# Antibody variants against a Rickettsiaceae endonuclease

The target, an endonuclease from Rickettsiaceae: MTFFVSCKFMKQPIVYIVTNKKNGILYTGVTSNLIKRVYQHKNDIIRGFSKKYNCKILVFYEIHETMNSVINREKQIKAGSRDKKIKLIEQTNINWDDLYNEIIL

The starting antibody Fv, numbered sequentially along its heavy (H:) and light (L:) chains: VH: QVQLVQSGAEVKKPGASVKVSCKASGYIFTDYFIHWVRQAPGQGLEWVGWIGRSDPHIFYAQKFRGRVTMTRDTSISTAYMELSRLRSDDTAVYYCARIDKSYKGSGFAYWGRGTLVTVSS VL: QAVLTQPPSVSGAPGQRVTISCTGSSSNIGAGFPVHWYQQLPGTAPKLLIYGNNKRPSGVPDRFSGSKSGTSASLAITGLQAEDEADYYCQSPDFDTNEKVFGGGTQLTVL

This is the structural model for those sequences.
């Protein structure tokens, strides 16, 4: 074990939503590394639903302090209606901008 | 015309705190993150963190976590960066910056003119 | 201590070509993320010069160009002019830390 493997300093649990277009198909996920995860979506590395529907546009994310908190939030978001998910996105991102542009600076 | 107007220079003693402001105009403030970047005299650029479009969308570089607080007041389109427990090596020009989303994959296209913070006894 | 490594200084005569290197790692430049370049004239804020590895914002002359290969990026300046004398910084995200990382800067002197 080395001092540089202190992953707790480099990771924050994040719940996010990707889509294929404005008002399109929504995919909700969790990650400890948002930049890497969205990169994987954009390069078709993530299998399943998001790849099938080409969900590559990051439209929402929410940073949490613990994995337990973010997993609970993910469940809450996934259980919500599509209208609730859209309201959540548009509360901070009315234009459905690809937020990846901000995080890959 | 996008503008980021920063507060004036500050002189502080070690152990004090400083709060730098960045007033935005010429765009919809809540559509963009504000990033903070500092530059010690004769040194390079160092990213401090960003504040997103709404709470709790904040991310601090590890070096500053625990000493930096970023806030915003959307009613006056102003972002703030507060750095506490100041040391002499916190002497730097502190910039706020923003992307230009018309350029896909943009870097920091708009910068404030900077706020010099001097920490000396 | 800069995460991205740049030469501290480079120089060239007017009309010449210079290049400035920027070396990162597999967690930033090597992960396929974009590299941005900034020009900083003395006493001023940085100015975005190149974004997304090789694209120029409006108003930046085409004698400035960027490229990326592996874990490294390069800024090329052709037709060197006196007003190009400035500090130049590369910048990229780091996906292990989620931080924005800069090069240490390169002072360009026009002889």
């Amino acid at each position: 074990m080395t001092f540089f493997v202190s992953c707790k300093f480099m990771k924050q649990p994040i719940v996010y939503i990707v889509t294929n277009k404005k008002n399109g198909i929504l995919y909700t996920g969790v990650t400890s590394n948002l930049i890497k995860r969205v990169y994987q979506h954009k390069n078709d590395i993530i299998r399943g639903f998001s790849k099938k529907y080409n969900c590559k546009i990051l439209v929402f994310y929410e940073i949490h302090e613990t994995m337990n908190s973010v997993i609970n939030r993910e469940k809450q978001i996934k259980a919500g209606s599509r209208d609730k998910k859209i309201k959540l996105i548009e509360q901070t991102n009315i234009n459905w901008d690809d937020l990846y542009n901000e995080i890959i600076l | 015309q996008v503008q980021l107007v920063q507060s004036g220079a500050e002189v502080k003693k070690p152990g004090a705190s400083v709060k730098v402001s960045c007033k935005a105009s010429g765009y919809i403030f809540t559509d963009y993150f504000i990033h903070w970047v500092r530059q010690a005299p004769g040194q390079g650029l160092e990213w401090v963190g960003w504040i997103g479009r709404s709470d709790p969308h904040i991310f601090y570089a590890q070096k500053f976590r625990g000493r930096v607080t970023m806030t915003r007041d959307t009613s006056i389109s102003t972002a703030y960066m507060e750095l506490s427990r100041l040391r002499s090596d916190d002497t730097a020009v502190y910039y706020c910056a923003r992307i230009d989303k018309s350029y896909k994959g943009s870097g920091f296209a708009y910068w404030g003119r900077g706020t010099l913070v001097t920490v000396s006894s | 201590q800069a995460v991205l490594t740049q030469p501290p200084s480079v120089s060239g005569a007017p009309g010449q070509r210079v290049t400035i290197s920027c070396t990162g790692s597999s967690s930033n430049i090597g992960a396929g993320f974009p590299v941005h370049w900034y020009q900083q004239l003395p006493g001023t804020a940085p100015k975005l010069l190149i974004y997304g590895n090789n694209k120029r914002p409006s108003g930046v002359p085409d004698r400035f160009s960027g490229s990326k290969s592996g874990t490294s990026a390069s800024l090329a300046i052709t037709g060197l002019q006196a007003e190009d004398e400035a500090d130049y910084y590369c910048q990229s995200p780091d996906f292990d830390t989620n931080e924005k990382v800069f090069g240490g800067g390169t002072q360009l002197t026009v002889l």

All structures and binding outcomes described here were computed, not measured.

## H:D31N

With H:D31N installed, the antibody was predicted to be an equivalent binder, so the starting design remained the incumbent, the best so far. In CDR-H1, H:Asp31 had only grazed the target's Asn95 and Asp97 (target residues carry no prefix), and the asparagine only grazed Glu102. The lost charge probably lay too far out to matter.

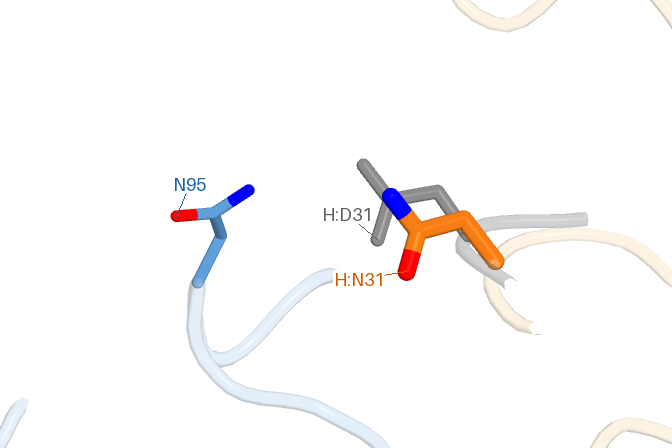
H:D31N near target Asn95, with the old side chain gray, the new one orange and the target blue. These views use one predicted model apiece and draw its polar contacts as dashes; a bond that most other predictions lack is treated as absent in the text.

## H:T30V

Carrying H:T30V, the design was expected to bind no differently from the incumbent. Threonine and the similarly shaped valine both just brushed Thr92, suggesting that the hydroxyl at this CDR-H1 position contributed little.

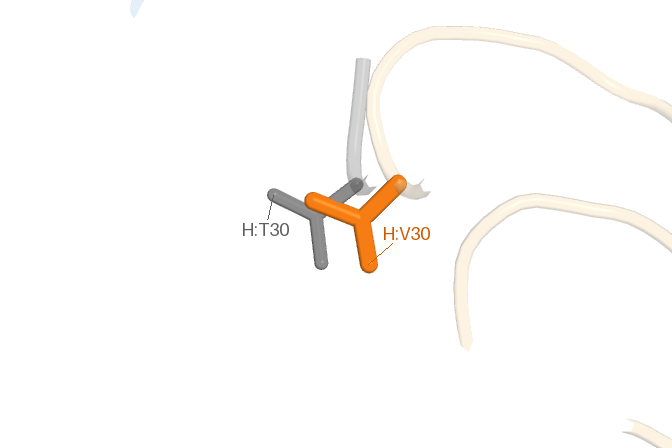
H:T30V, with no target residue near enough to draw.

## H:H57Q

Prediction placed H:H57Q far above the incumbent, and the change was kept. In CDR-H2, H:His57 had hydrogen-bonded to the backbone of Tyr61 and rested against Thr92. Glutamine retained that bond, added one from its own backbone to Tyr61, and packed against Tyr61 itself. Nearby, H:Trp50 exchanged packing on Tyr61 for a hydrogen bond and reached Ile103, while H:Pro56 met Glu62. The flexible amide probably fitted this target strand better than the rigid ring.

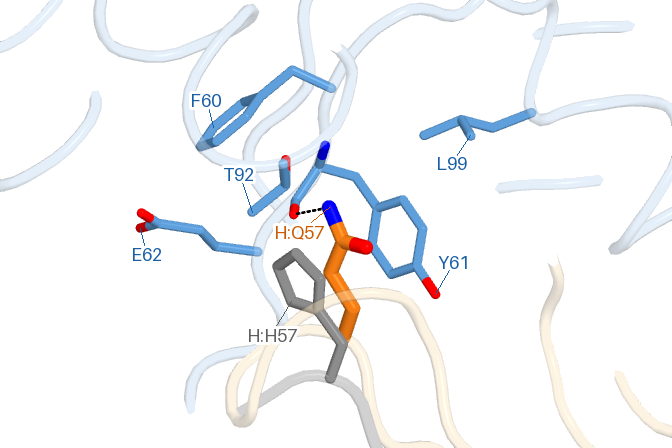
H:H57Q among target Phe60, Tyr61, Glu62, Thr92 and Leu99.

## H:G107A

H:G107A gave a much poorer predicted binder than the incumbent. H:Gly107 in CDR-H3 had lightly touched Leu105, the target's last residue, whereas alanine made no stable contact. In CDR-H2, the hydrogen bonds from H:Trp50 to Tyr61 and H:Pro56 to Ile63 disappeared. Such distant effects suggest that glycine's small size or backbone freedom helped the antibody seat itself.

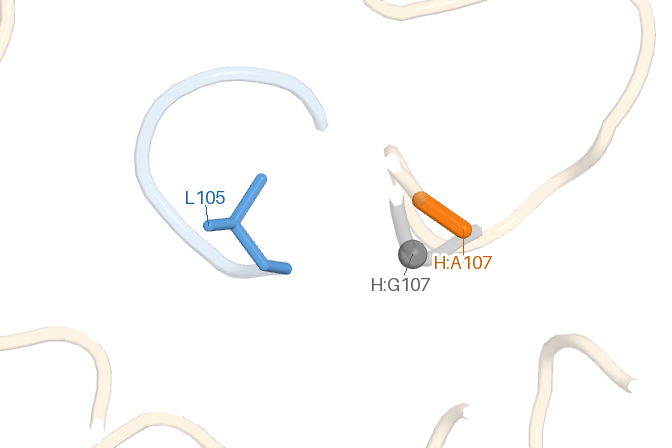
H:G107A beside target Leu105.

## H:I58A + L:P93A

With H:I58A + L:P93A, the modelled antibody held the target more firmly and became the incumbent. In CDR-H2, H:Ile58 had skimmed Ile63, while alanine hydrogen-bonded through its backbone to Gln12. In CDR-L3, L:Pro93 had lain against Ile104 and Leu105, and alanine kept only Ile104. H:His35 traded its Leu105 contact for hydrogen bonds to Glu102. Smaller side chains may have let the loops settle, but neither change can be credited alone.

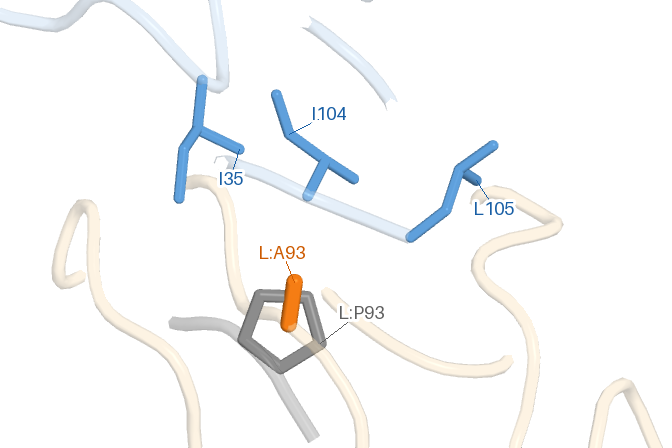
L:P93A with target Ile35, Ile104 and Leu105.

## L:K100P

The L:K100P variant showed improved predicted binding and was carried forward. L:Lys100 in CDR-L3 had hydrogen-bonded to the backbones of Glu102 and Ile104 and leaned on Ile103. Proline instead packed against Leu105, which also gained contacts from H:His35 and H:Phe108. Enclosing this terminal leucine in a largely nonpolar pocket apparently outweighed the lost hydrogen bonds.

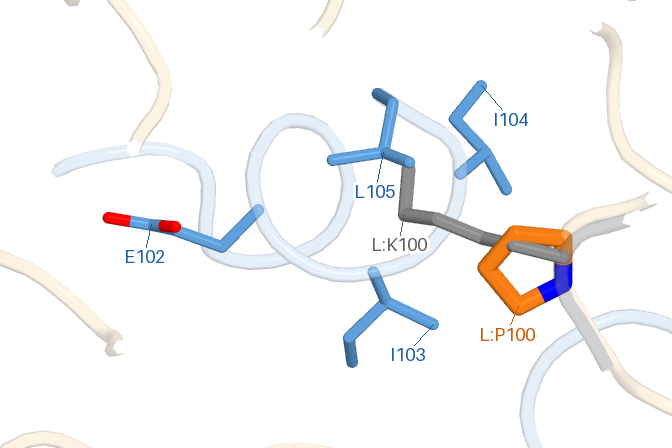
L:K100P with target Glu102, Ile103, Ile104 and Leu105.

## H:H35M

With H:H35M installed, the antibody was predicted to be a far inferior binder. H:His35 in CDR-H1 had hydrogen-bonded to the Glu102 backbone and pressed against Leu105; methionine merely grazed Leu105. H:Phe33 also lost its packing on Tyr61 and its backbone bond to Glu102. Methionine cannot donate histidine's hydrogen bond, which probably helped align the neighbouring contacts.

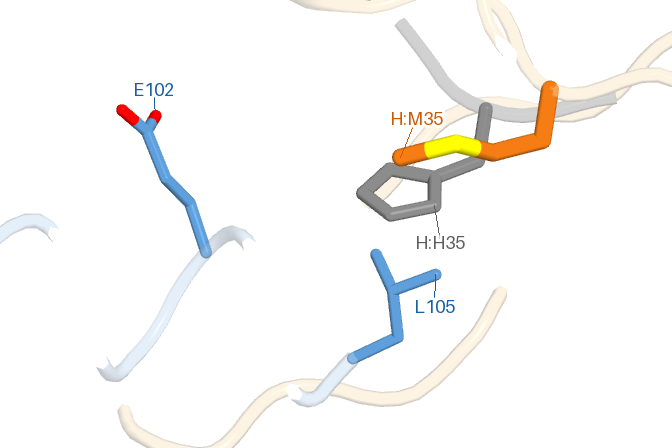
H:H35M beside target Glu102 and Leu105.

## L:F33H

Carrying L:F33H, the design was expected to bind more weakly than the incumbent. L:Phe33 in CDR-L1 had spanned a helical surface formed by Ile35, Tyr39, Tyr100 and Ile104. Histidine reached only Ile104, and L:Ala31 lost Tyr39. The smaller, more polar ring seemed poorly suited to this hydrophobic patch.

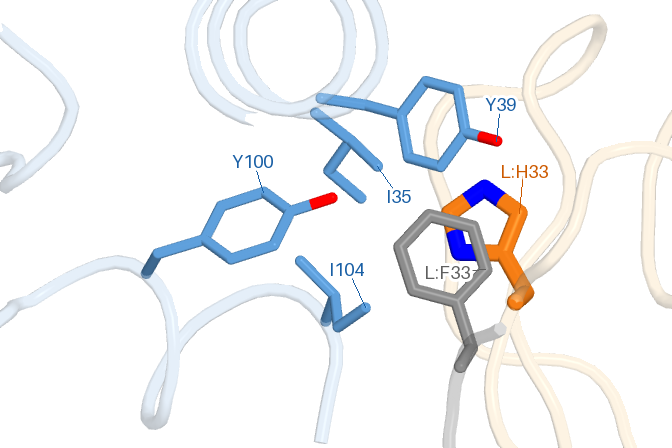
L:F33H among target Ile35, Tyr39, Tyr100 and Ile104.

## H:T30K

The calculation placed H:T30K level with the incumbent. Lysine gave up threonine's faint contact with Thr92 and found no lasting partner. Together with the valine result, this suggested a position that contributed little to the interface.

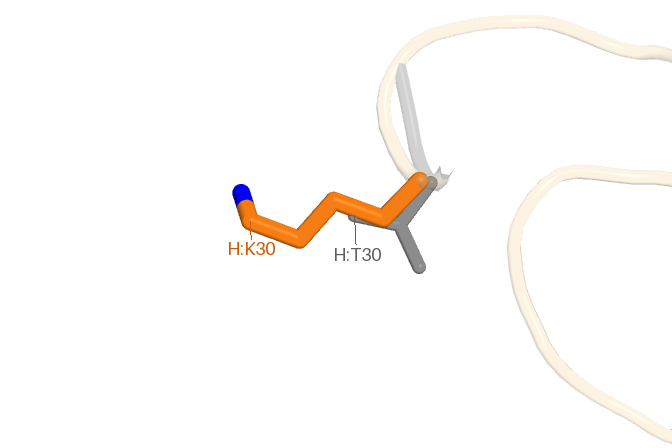
H:T30K, with no target residue within drawing range.

## H:F108P

H:F108P left predicted binding on par with the incumbent. Proline lay against Leu105 as H:Phe108 had, and L:Pro34 gained a contact with Ile104. This CDR-H3 position could apparently supply nonpolar surface without an aromatic ring.

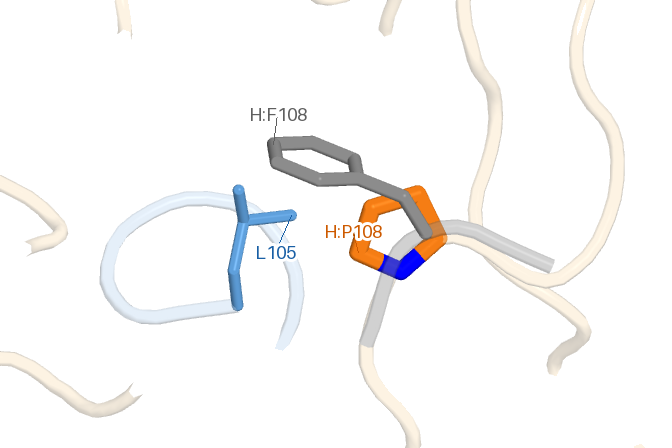
H:F108P beside target Leu105.

## H:S54N + H:A58I

With H:S54N + H:A58I, the modelled antibody held the target less firmly. H:Asn54 packed against Thr92, which serine had only brushed. H:Ala58 had by now been only lightly touching Gln12 and Ile63, and the restored isoleucine skimmed Ile63 alone. H:Trp50 lost its packing on Tyr61 and Ile63, although it gained a hydrogen bond to Tyr61. CDR-H2 may have fitted the strand less closely, but the effects of the two changes could not be separated.

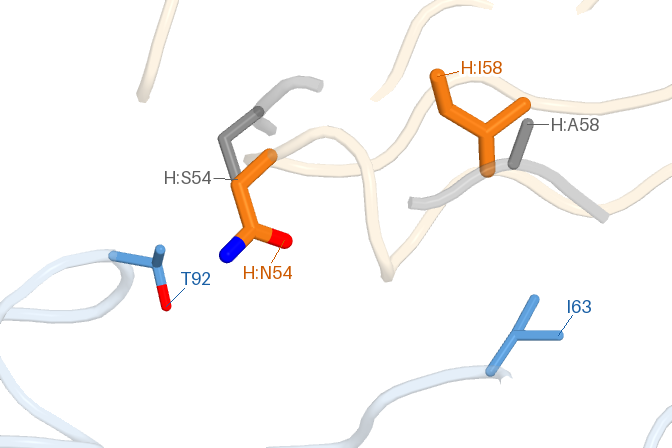
H:S54N + H:A58I with target Ile63 and Thr92.

## L:F95I

The L:F95I variant showed essentially unchanged predicted binding. Like L:Phe95, isoleucine lay against the helix bearing Ile35, Lys36 and Tyr39 and bonded through its backbone to Asn33. Hydrophobic bulk, whether aromatic or aliphatic, seemed sufficient at this CDR-L3 position.

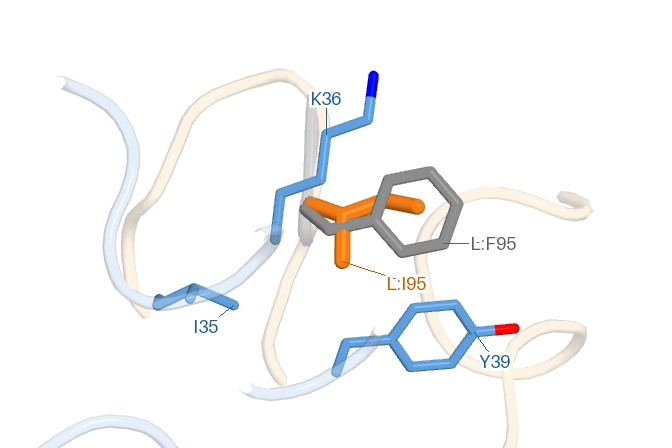
L:F95I with target Ile35, Lys36 and Tyr39.

## H:F33Y

With H:F33Y installed, the antibody was predicted to be an inferior binder. H:Phe33 in CDR-H1 had packed against Tyr61 and Glu102 and made a backbone hydrogen bond to Glu102. Tyrosine hydrogen-bonded to Tyr61 but kept only the Glu102 packing, and the salt bridge from H:Lys101 to Asp97 broke. Accommodating the hydroxyl probably cost more than the new bond returned.

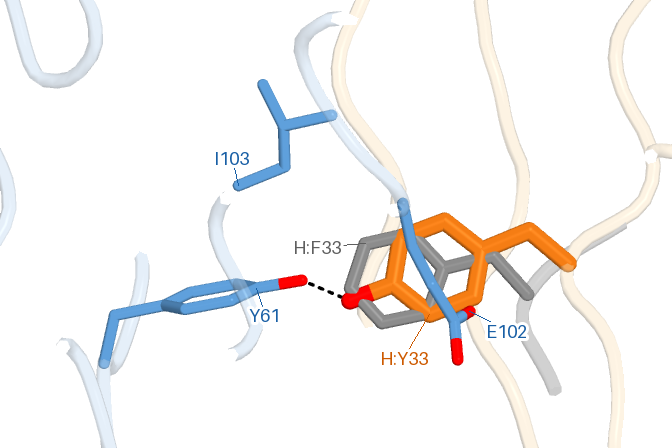
H:F33Y with target Tyr61, Glu102 and Ile103.

## H:G105L + H:F108Y

Prediction placed H:G105L + H:F108Y level with the incumbent. In CDR-H3, H:Gly105 had scarcely reached Asn101 and Leu105, whereas the new leucine packed against both and against Ile104. H:Tyr108 preserved phenylalanine's contact with target Leu105. The contacts do not explain why the extra packing brought no advantage.

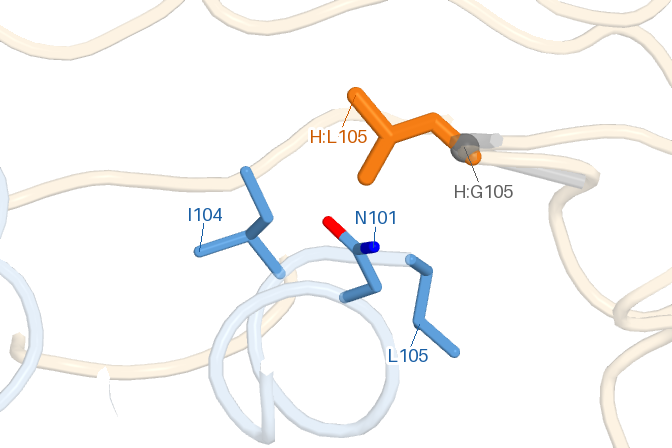
H:G105L with target Asn101, Ile104 and Leu105.

## H:S106T

H:S106T gave a binder computed to be on par with the incumbent. Serine and threonine each made only glancing contact with Leu105, so the added methyl in CDR-H3 probably had little to engage. A new backbone hydrogen bond from H:Tyr103 to Asn101 made no evident difference.

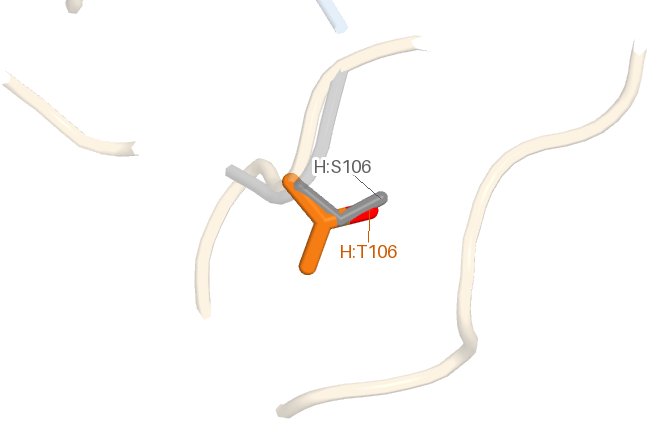
H:S106T, with no target residue close enough to show.

## H:F33V

With H:F33V, the modelled antibody held the target less firmly. Valine still packed against Glu102 but lost phenylalanine's backbone bond to it, and both this position and H:Gln57 stopped packing on Tyr61. Since tyrosine had also fared worse, the site appeared to favor phenylalanine's particular reach and nonpolar tip.

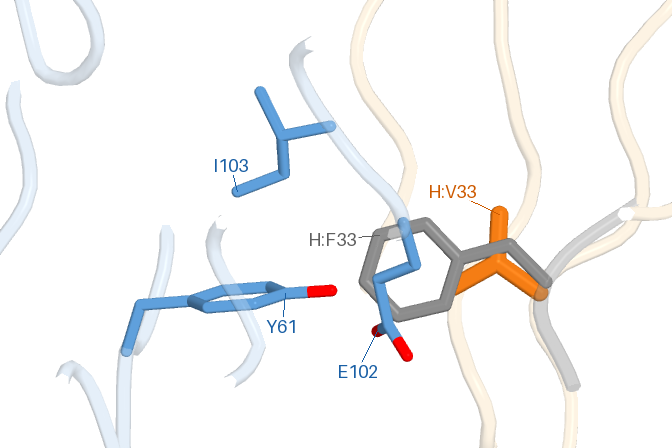
H:F33V with target Tyr61, Glu102 and Ile103.

## H:G105Y + L:H36Y

Carrying H:G105Y + L:H36Y, the design was expected to bind about as well as the incumbent. Where glycine had hardly made contact, H:Tyr105 covered Asn101, Ile104 and Leu105 and bonded through its backbone to Asn101. In CDR-L1, L:Tyr36 reproduced histidine's packing on Leu105 and its hydrogen bond to that residue's backbone. Added bulk at H:105 again came without a net gain, although it was never tested alone.

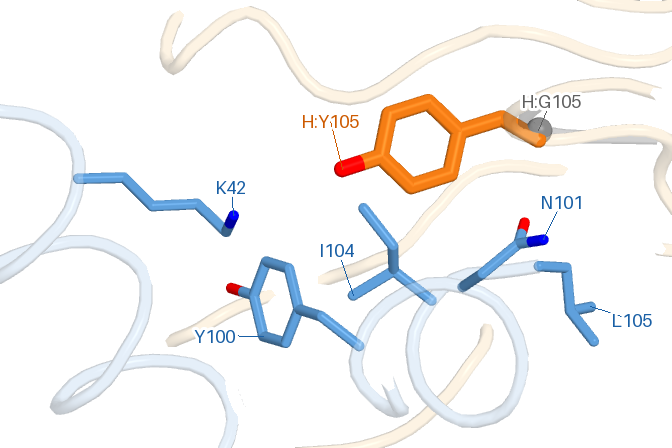
H:G105Y among target Lys42, Tyr100, Asn101, Ile104 and Leu105.

## H:G52Y

The calculation placed H:G52Y far below the incumbent. H:Gly52 in CDR-H2 had just grazed Tyr61. Tyrosine packed against Tyr61 and Thr92, but H:Gln57 lost its packing on Tyr61 and H:Phe59 lost Ile14. The large ring probably crowded a loop that needed to lie close to the target.

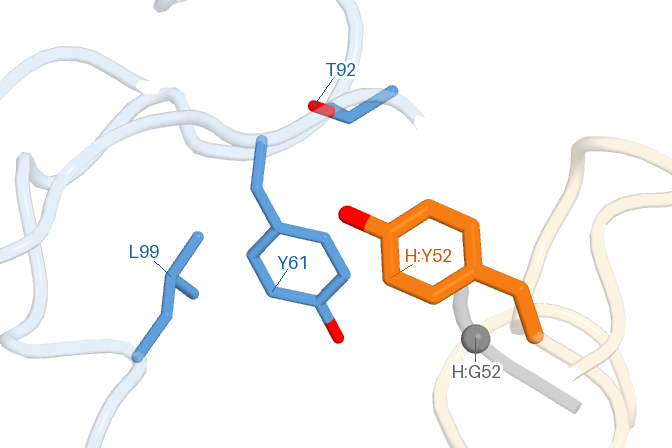
H:G52Y with target Tyr61, Thr92 and Leu99.

## H:H57Q + H:I58A + L:P93A + L:K100P

The best design overall carried these four changes and was predicted to bind far better than the starting antibody, with a confidently modelled interface.

Its sequence: VH: QVQLVQSGAEVKKPGASVKVSCKASGYIFTDYFIHWVRQAPGQGLEWVGWIGRSDPQAFYAQKFRGRVTMTRDTSISTAYMELSRLRSDDTAVYYCARIDKSYKGSGFAYWGRGTLVTVSS VL: QAVLTQPPSVSGAPGQRVTISCTGSSSNIGAGFPVHWYQQLPGTAPKLLIYGNNKRPSGVPDRFSGSKSGTSASLAITGLQAEDEADYYCQSADFDTNEPVFGGGTQLTVL

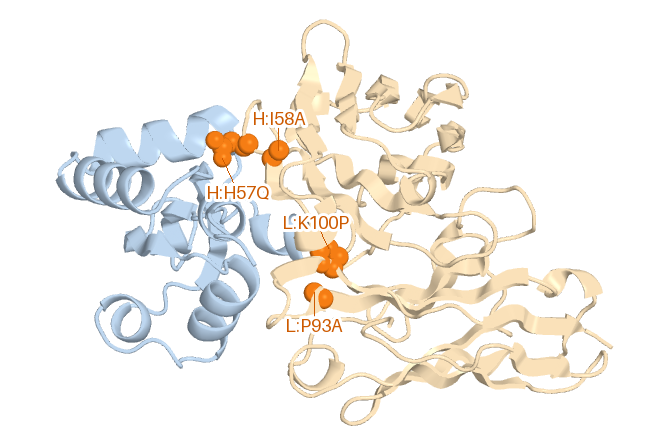
The final complex, with the target pale blue, the antibody pale orange and the side chains that differ from the start as orange spheres.

## What the predictions favored

Along the target strand from Tyr61 to Ile63, the predictions favored glutamine over histidine at H:57. In the final model it packed against Tyr61 and Glu102 and hydrogen-bonded to the Ile63 backbone, supported by the aromatic H:Trp50 and H:Phe59. Phenylalanine was preferred at H:33, where it bridged Tyr61 and Glu102.

At the target's C-terminus, they favored nonpolar packing around Leu105 combined with hydrogen bonds to the backbone. Proline at L:100 supplied packing, while H:His35 and L:His36 supplied both. The neighbouring helical patch suited phenylalanine at L:33 and either phenylalanine or isoleucine at L:95. Alanines at H:58 and L:93 were favored as a pair. The positive side chains of H:Arg53 and H:Lys101 formed salt bridges with Asp97, though neither was varied.

The predictions argued most strongly against enlarging H:Gly52 or H:Gly107 and against replacing H:His35 with methionine. They also disfavored a smaller or hydroxylated side chain at H:33 and a polar ring at L:33. The changes tried at H:30, H:31, H:105, H:106 and H:108 were tolerated without benefit, so extra contacts alone were no guide to better predicted binding.